Biochemist: What surface of the target, a Vibrio flavodoxin, does this nanobody cover?

Structural biologist: A patch of helices, strands and loops, where aromatic and aliphatic side chains lie among charged ones. All structures and outcomes here are computational, judged from a model's prediction of the interface rather than from an assay.

Biochemist: These are the sequences, numbered consecutively along each chain rather than by an antibody scheme.

Target: MSTPEIARLKNNWLFDHVNVKFPTKESLQGKVLYQARMDTATYEHYLEVGEQPNGFSLDDIYLVDFHRLTVMFALLQGQQWGSEEEKSAILEFFTQIIFSPPCDLFVGFKDGQPFSTAIVTKHHSTALVSDVFCVGKATDKHFVSAVLEKAKVSASDYDEILIEVVE

Starting nanobody: QVQLQESGGGLVQPGGSLRLSCAASGFTDSILLERWYRQAPGEEREFVAFIFTEGGSTNYADSVKGRFTISRDNGKNTLYLQMNSLKPEDTAVYFCVARDEGLRDSWGQGTQVTVSS

Folding the sequences together gives this model.
């Protein structure tokens, strides 16, 4: 399956924060690492499964709306890479984010500990949940559903809702 | 390094109230969120509440919702926990914990809260 338009939009939105006049070397290294990971991504349609058991409370999910919270988001994301150099590059890459449409970042907590991340992108009548990470590397279906609800994305309002999956 | 010192613990009757304080000093500008945990004898540490240092959003364990209120005085770098309608099961050592932007935790030494039935 080719990369959906909304996924290209989200990737370009991320890259635009480092495609600047004077980027840091680490942010460019992070872009390379991120792109290589995205080359393995697949996309699934989100199918609303009706009433969900609440494995994630909406009270435990936070929109990233100040820059120091972006650092927490980036450190969680960095756990997906093995070496300290790679983690540092990913941290630098994500911390270049300037909050702007069409993408919103979310951090989830479990028992007071940062546990999970996601990006929600909205474009016309399509939405994408991407960059999903949960501690332990398993995608948590309850978290995806809770993030969509927190972001006010429902099947009644969108023609298509996609989930980005990276192994 | 962030240094944390709790105070305000003590003995209280069921239904009573206490207000815990946690004074932070050192490199406090890096703190992203501040938390209260508690530990009863022979038990694991239990999350109680947190507050983000920016924006002020709060979170509570289900066992304390509606009874406890976390707050912060930014001018004093002091974290508070107002505990109302106290129950014997709230008896524990209460710890404040600061998490910085590097996800490193700094822990206070704890303050004892005892609710006698």
């Amino acid at each position: 399956m080719s990369t959906p338009e909304i996924a290209r939009l989200k990737n370009n939105w991320l890259f635009d924060h480092v495609n600047v006049k004077f980027p840091t070397k680490e942010s460019l290294q992070g872009k390379v690492l991120y792109q290589a990971r995205m080359d393995t991504a697949t996309y699934e349609h989100y199918l609303e499964v009706g009433e969900q058991p609440n494995g994630f409370s909406l009270d435990d999910i936070y929109l990233v709306d100040f820059h120091r919270l972006t650092v927490m988001f980036a450190l969680l994301q960095g756990q997906q890479w093995g070496s300290e150099e790679e983690k540092s590059a990913i941290l630098e890459f994500f911390t270049q984010i300037i909050f702007s449409p069409p993408c919103d970042l979310f951090v989830g907590f479990k028992d007071g500990q940062p546990f999970s991340t996601a990006i929600v992108t909205k474009h016309h009548s399509t939405a994408l949940v991407s960059d999903v990470f949960c501690v332990g590397k398993a995608t948590d279906k309850h978290f995806v559903s809770a993030v969509l609800e927190k972001a006010k994305v429902s099947a009644s309002d969108y023609d298509e809702i996609l989930i980005e999956v990276v192994e | 390094q962030v240094q944390l010192q709790e105070s305000g613990g003590g003995l209280v009757q069921p239904g009573g109230s206490l207000r815990l304080s946690c004074a932070a000093s050192g490199f406090t500008d890096s703190i992203l969120l501040e938390r209260w945990y508690r530990q009863a004898p022979g038990e694991e540490r239990e999350f109680v509440a947190f507050i983000f240092t920016e924006g002020g959003s709060t979170n509570y364990a289900d066992s304390v919702k509606g009874r406890f209120t976390i707050s912060r005085d930014n001018g004093k770098n002091t974290l508070y926990l107002q505990m109302n309608s106290l129950k014997p099961e709230d008896t524990a050592v209460y710890f404040c914990v600061a998490r910085d932007e590097g996800l490193r935790d700094s822990w206070g030494q704890g303050t004892q809260v005892t609710v006698s039935s």

Each mutant is built on and compared with the incumbent, the best design so far. What do L33G in CDR1 and S57A in CDR2 do together?

Structural biologist: Predicted binding is reduced. In the starting binder, Leu33 rests against the target's Phe109 and Ser57 against its Tyr62. Both mutations trim a contacting side chain, but the model cannot place the mutant reliably, and their effects are inseparable.

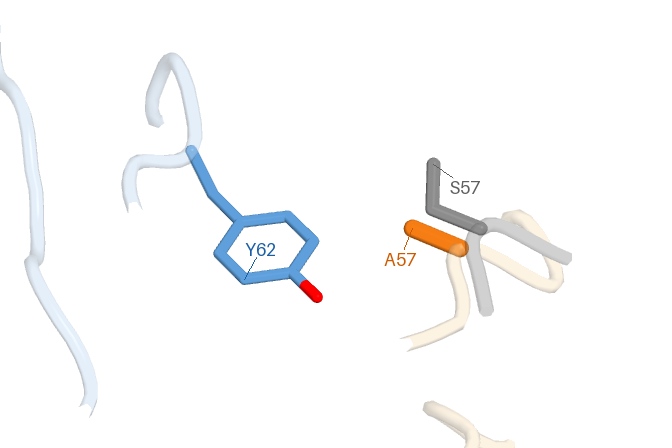
S57A beside the target's Tyr62, with the old side chain gray, the new one orange and target residues blue. Throughout, dashed lines are the polar contacts of just the one model drawn; some don't hold up in repeat predictions, and the text doesn't count them.

Biochemist: What about F52L with E54L, both in CDR2?

Structural biologist: This is expected to be a weaker binder. The binder's Phe52 nestles among the target's Tyr62, Phe66, Leu69 and Phe109, while Glu54 touches Phe66 and forms a salt bridge with Arg68. No dependable pose emerges. Losing the ring, the charge or both could be responsible.

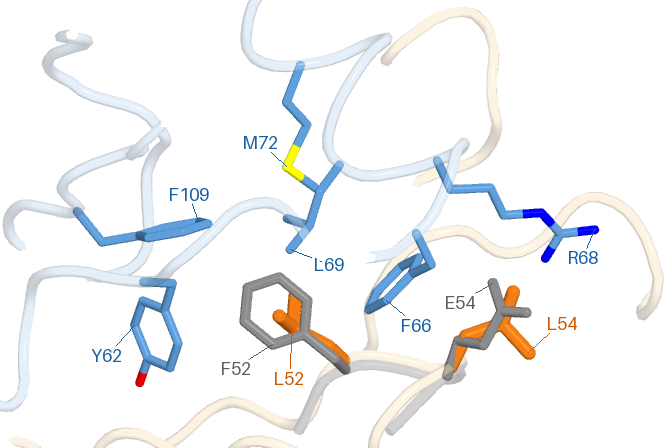
F52L and E54L with the target's Tyr62, Phe66, Arg68, Leu69, Met72 and Phe109.

Biochemist: And F52D alone?

Structural biologist: Predicted affinity decreases, so the starting design remains the incumbent. The mutant's placement is uncertain, but a short, charged aspartate is presumably a poor substitute for a phenyl ring in that hydrophobic cluster.

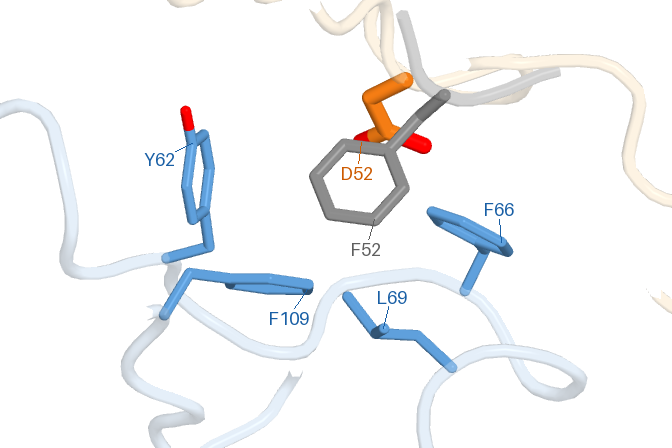
F52D laid onto the earlier design's pose, with the target's Tyr62, Phe66, Leu69 and Phe109.

Biochemist: How does L32I in CDR1 fare with E54A?

Structural biologist: The modelled interface deteriorates. The binder's Leu32 lies against the target's Arg68 and Met72, and isoleucine branches closer to the backbone, which may alter that fit. Alanine also cannot make Glu54's salt bridge. With no trustworthy pose, either explanation remains possible.

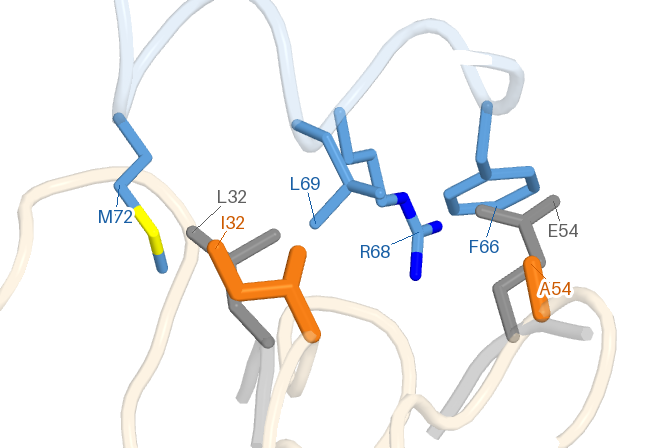
L32I and E54A with the target's Phe66, Arg68, Leu69 and Met72.

Biochemist: What happens with T28I in CDR1 and E101F in CDR3?

Structural biologist: Predicted binding is improved, and this mutant becomes the incumbent. Binder position 28 makes no lasting contact as either residue. Glu101 only grazes the target's Arg68, Val71 and Leu75, whereas Phe101 settles against Arg68 and Val71. Arginine's hydrocarbon stem and valine offer a nonpolar surface, which plausibly suits the ring, although neither mutation is tested alone.

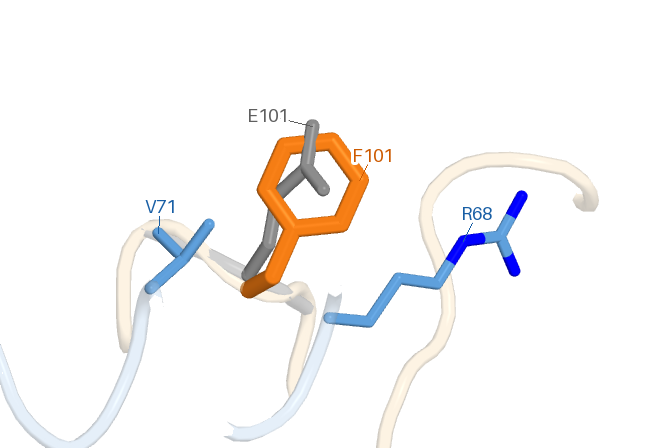
E101F with the target's Arg68 and Val71.

Biochemist: With those carried forward, what do S57G in CDR2 and G102D in CDR3 do?

Structural biologist: Predicted binding is essentially unchanged, and the incumbent stays. Glycine at binder position 57 keeps only a faint contact with the target's Tyr62, while position 102 merely brushes Leu75 before and after. Both side chains seem peripheral, unless their effects cancel.

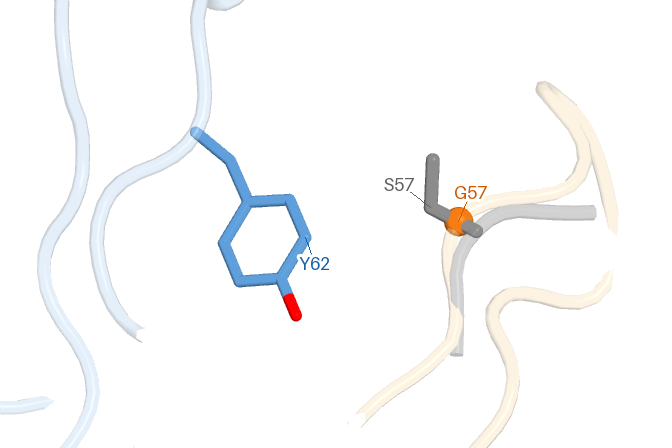
S57G beside the target's Tyr62.

Biochemist: What of F50L with N59T, in CDR2?

Structural biologist: The pair lowers predicted affinity. The binder's Phe50 covers the target's Tyr62, Phe109 and Gly112, but leucine loses Tyr62. The binder's Asn59 hydrogen bonds to the target's Asp59 backbone, Asp60 and Tyr62, and threonine keeps only the Tyr62 bond. Both shorter reaches may matter, despite the binder's Leu33 picking up contact with Phe109.

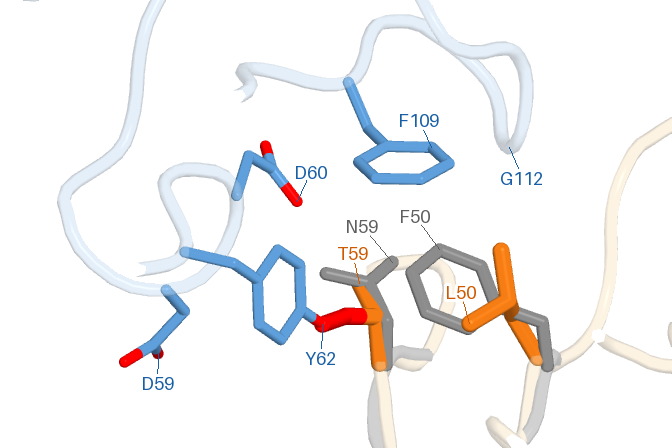
N59T and F50L with the target's Asp59, Asp60, Tyr62, Phe109 and Gly112.

Biochemist: And F50I combined with G102I?

Structural biologist: The modelled interface deteriorates sharply, leaving no credible pose. Isoleucine lacks the flat face that the binder's Phe50 presents to Tyr62, Phe109 and Gly112. Replacing Gly102, at the fringe of the target's Leu75, could also constrain CDR3. I cannot apportion the effect.

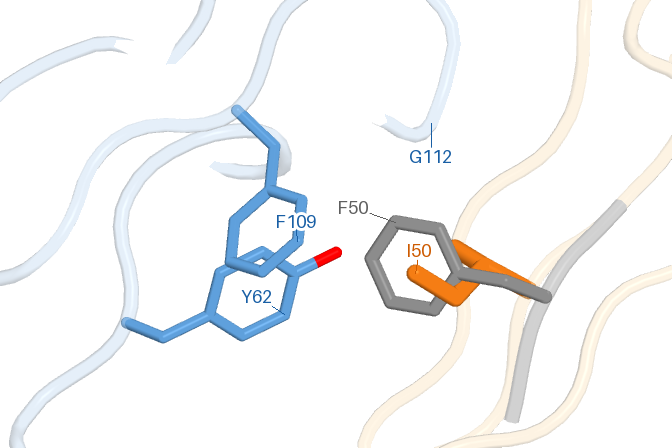
F50I with the target's Tyr62, Phe109 and Gly112.

Biochemist: What does R99G do by itself in CDR3?

Structural biologist: It is expected to be a stronger binder, and is the new incumbent. The binder's Arg99 hydrogen bonds to the target's Gln113 and leans on Pro114. Glycine does neither, and the binder's Leu103 also loses Met72. However, the target's Arg68 gains a backbone hydrogen bond from the binder's Ser30 and a salt bridge with its Asp100. Perhaps removing a bulky side chain lets the loops settle differently.

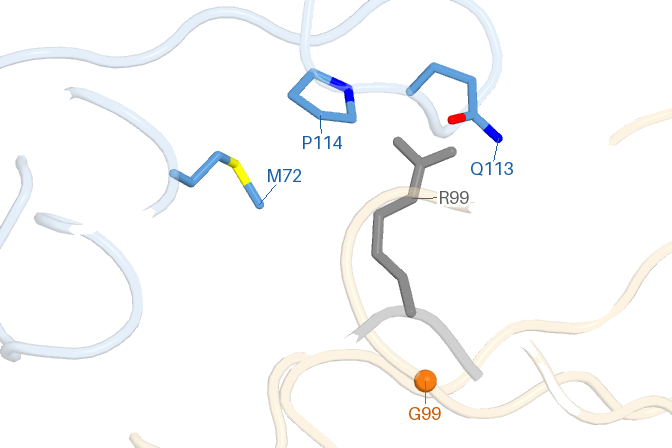
R99G with the target's Met72, Gln113 and Pro114.

Biochemist: Keeping Gly99, how do L32F and F52Y perform?

Structural biologist: Predicted binding is greatly reduced. The binder's Phe32 retains leucine's contacts in this incumbent, Phe66 and Arg68, and adds Met72. Tyr52 keeps Leu69 and Phe109 but loses Tyr62 and Phe66. The binder's Ser30 also loses its bond to Arg68, while Arg35 gains contact with Gly112. The added hydroxyl may fit the hydrophobic cluster poorly, though the larger residue at 32 could contribute.

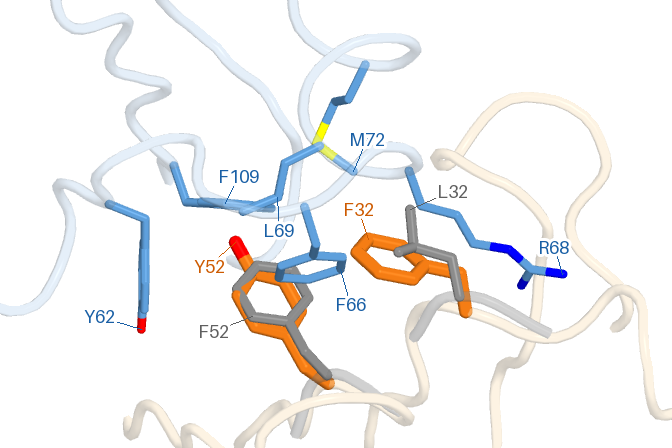
F52Y and L32F with the target's Tyr62, Phe66, Arg68, Leu69, Met72 and Phe109.

Biochemist: What about F52S with F101W?

Structural biologist: Predicted affinity decreases steeply, and the model finds no convincing arrangement. Serine removes the binder's ring from the cluster around Tyr62 and Phe109. Tryptophan enlarges Phe101, which in this incumbent lies on the target's Met72 and Leu75. The earlier mutants make me suspect position 52, but tryptophan is not tested separately.

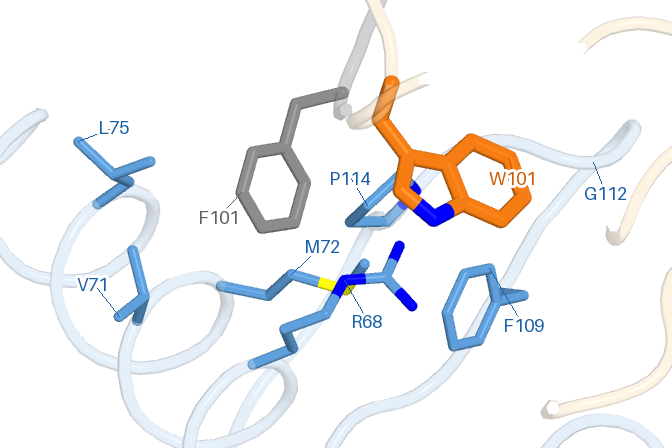
F101W with the target's Arg68, Val71, Met72, Leu75, Phe109, Gly112 and Pro114.

Biochemist: How does CDR2 respond to E54P with N59F?

Structural biologist: This mutant is expected to be a much weaker binder. The binder's Glu54 now contacts only the target's Phe66, and proline would restrict the backbone there. Phenylalanine cannot supply Asn59's side-chain hydrogen bonds around the target's Asp59, Asp60 and Tyr62. These remain inferences, since the pose is unresolved.

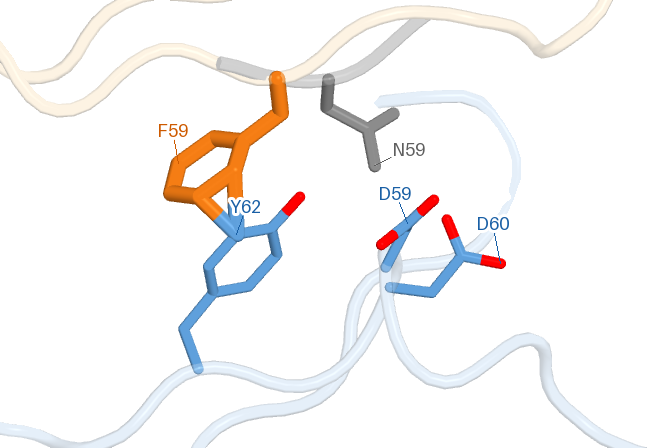
N59F with the target's Asp59, Asp60 and Tyr62.

Biochemist: And R35Q in CDR1 together with F52I?

Structural biologist: The modelled interface deteriorates markedly, again without a reliable pose. The binder's Arg35 only skims the target's Gly112 and Gln113 in this incumbent, whereas Phe52 is well surrounded. Losing that ring seems the likelier cause, though R35Q may share in it.

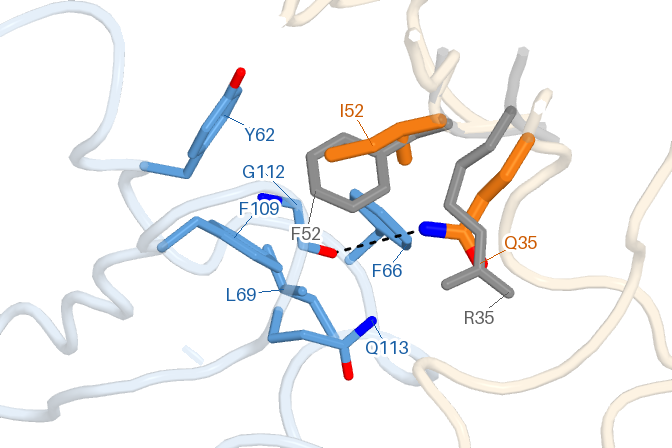
F52I and R35Q with the target's Tyr62, Phe66, Leu69, Phe109, Gly112 and Gln113.

Biochemist: What does F50W do alone?

Structural biologist: Predicted binding is reduced. Tryptophan keeps the target's Tyr62 and Phe109 but loses Gly112. The binder's Asn59 loses its bond to Tyr62, and Asp100 its salt bridge to Arg68. New contacts from the binder's Leu33 to Phe109, Arg35 to Gln113 and Glu54 to Arg68 apparently do not compensate. Alongside leucine and isoleucine, this suggests that the site favors phenylalanine's particular size and shape.

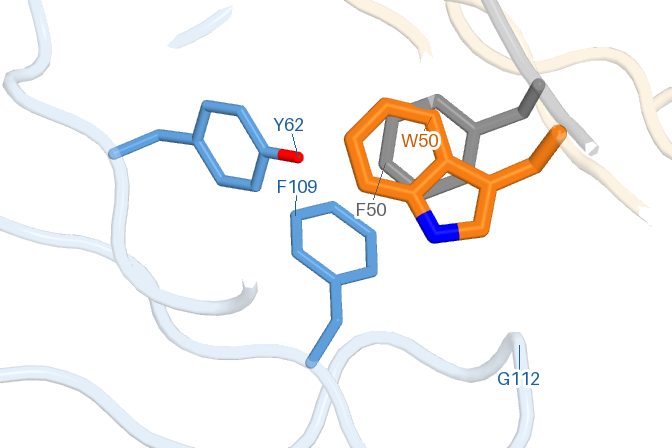
F50W with the target's Tyr62, Phe109 and Gly112.

Biochemist: And N59L alone?

Structural biologist: There is a large decrease in predicted affinity. Leucine lies against the target's Asp60, Tyr62 and Phe109 and has a backbone hydrogen bond to Tyr62, while the binder's Phe101 gains contact with Gln113. But the bonds to the target's Asp59 backbone and Asp60 disappear. Leucine is close to asparagine in size, so the polar amide probably matters, consistent with the threonine and phenylalanine mutants.

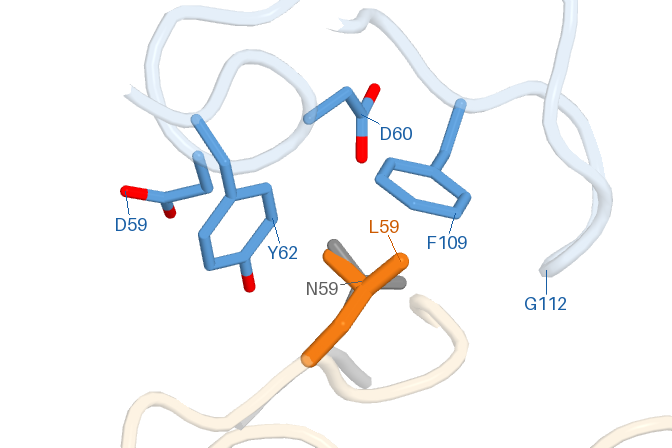
N59L with the target's Asp59, Asp60, Tyr62, Phe109 and Gly112.

Biochemist: What comes of F101L with L103F, in CDR3?

Structural biologist: The modelled interface improves, so both mutations enter the incumbent. The binder's Phe101 lies on the target's Met72 and Leu75, and Leu103 has no stable contact. After the swap, Leu101 meets Arg68 and Val71, while Phe103 spans Met72, Leu75, Leu76 and Pro114. The binder also gains hydrogen bonds from the Ile31 backbone to Arg68 and from Arg35 to Gln113, but loses Asp100's salt bridge. The pair seems to cover the nonpolar helical surface more fully.

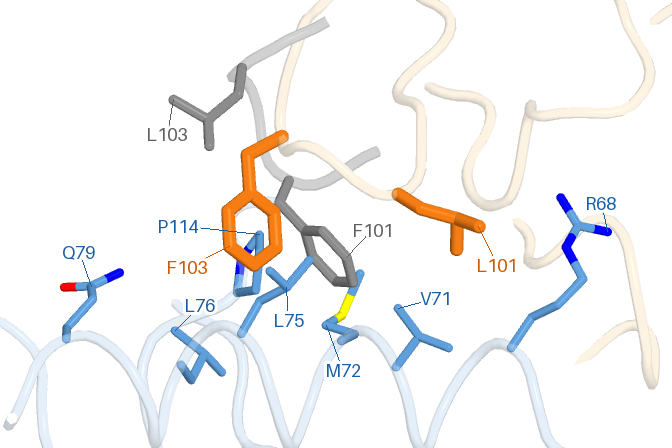
F101L and L103F, the old binder laid onto the new pose, with the target's Arg68, Val71, Met72, Leu75, Leu76, Gln79 and Pro114.

Biochemist: How does F50W behave in this background?

Structural biologist: It is expected to be a weaker binder than the incumbent. Tryptophan again holds Tyr62 and Phe109 but loses Gly112, and the binder's Asn59 again loses its bond to Tyr62. Its Leu32 also parts from Met72. The recurring losses suggest that the larger ring disturbs its neighborhood.

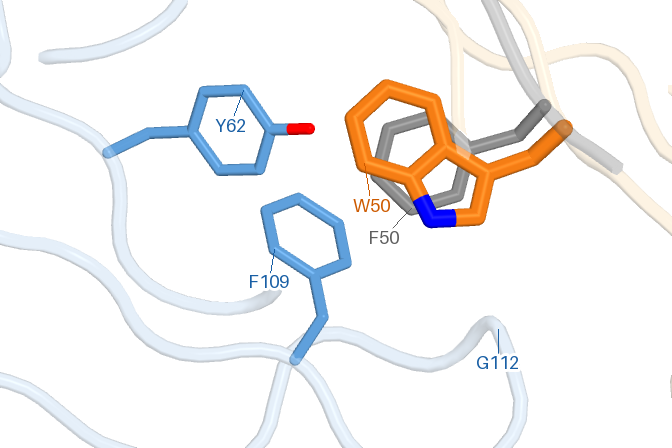
F50W in this background, with the target's Tyr62, Phe109 and Gly112.

Biochemist: Which design is best overall?

Structural biologist: The one carrying T28I, R99G, E101L and L103F relative to the start. Its predicted binding is greatly improved, and the model is confident of its interface.

Final nanobody: QVQLQESGGGLVQPGGSLRLSCAASGFIDSILLERWYRQAPGEEREFVAFIFTEGGSTNYADSVKGRFTISRDNGKNTLYLQMNSLKPEDTAVYFCVAGDLGFRDSWGQGTQVTVSS

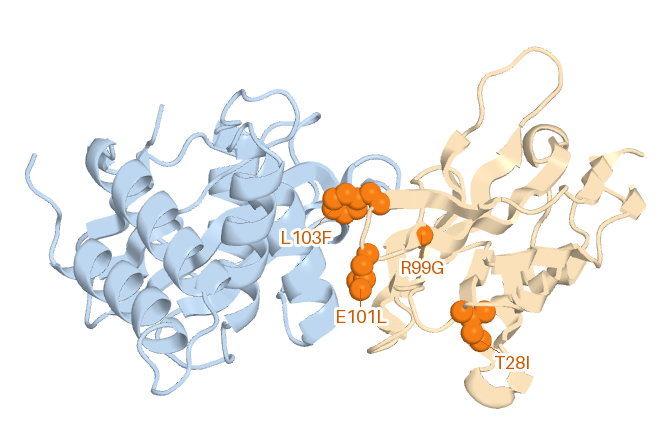
The whole final complex, with the target pale blue, the binder pale orange and side chains that differ from the start as orange spheres.

Biochemist: So what does this target want from a binder?

Structural biologist: The predictions favor phenylalanine at binder positions 50 and 52, against the hydrophobic patch around the target's Tyr62 and Phe109, and asparagine at 59 for hydrogen bonds to Asp59, Asp60 and Tyr62. In CDR3, they favor glycine over arginine at 99, with Leu101 and Phe103 covering the target's helix from Arg68 to Leu76.

Around these, the binder's Leu32 and Leu33 add nonpolar contact, the backbones of Ser30 and Ile31 engage Arg68, and Arg35, Tyr37 and Phe47 hold the target's Asp111 to Gln113 stretch. Its Lys65 pairs with the target's Asp59. None of these is probed alone, and Ile28 has no demonstrated role.

The predictions most clearly disfavor aspartate at binder position 52, tryptophan at 50 and leucine at 59. Every other replacement at those positions also lowers predicted binding, though always alongside a second mutation.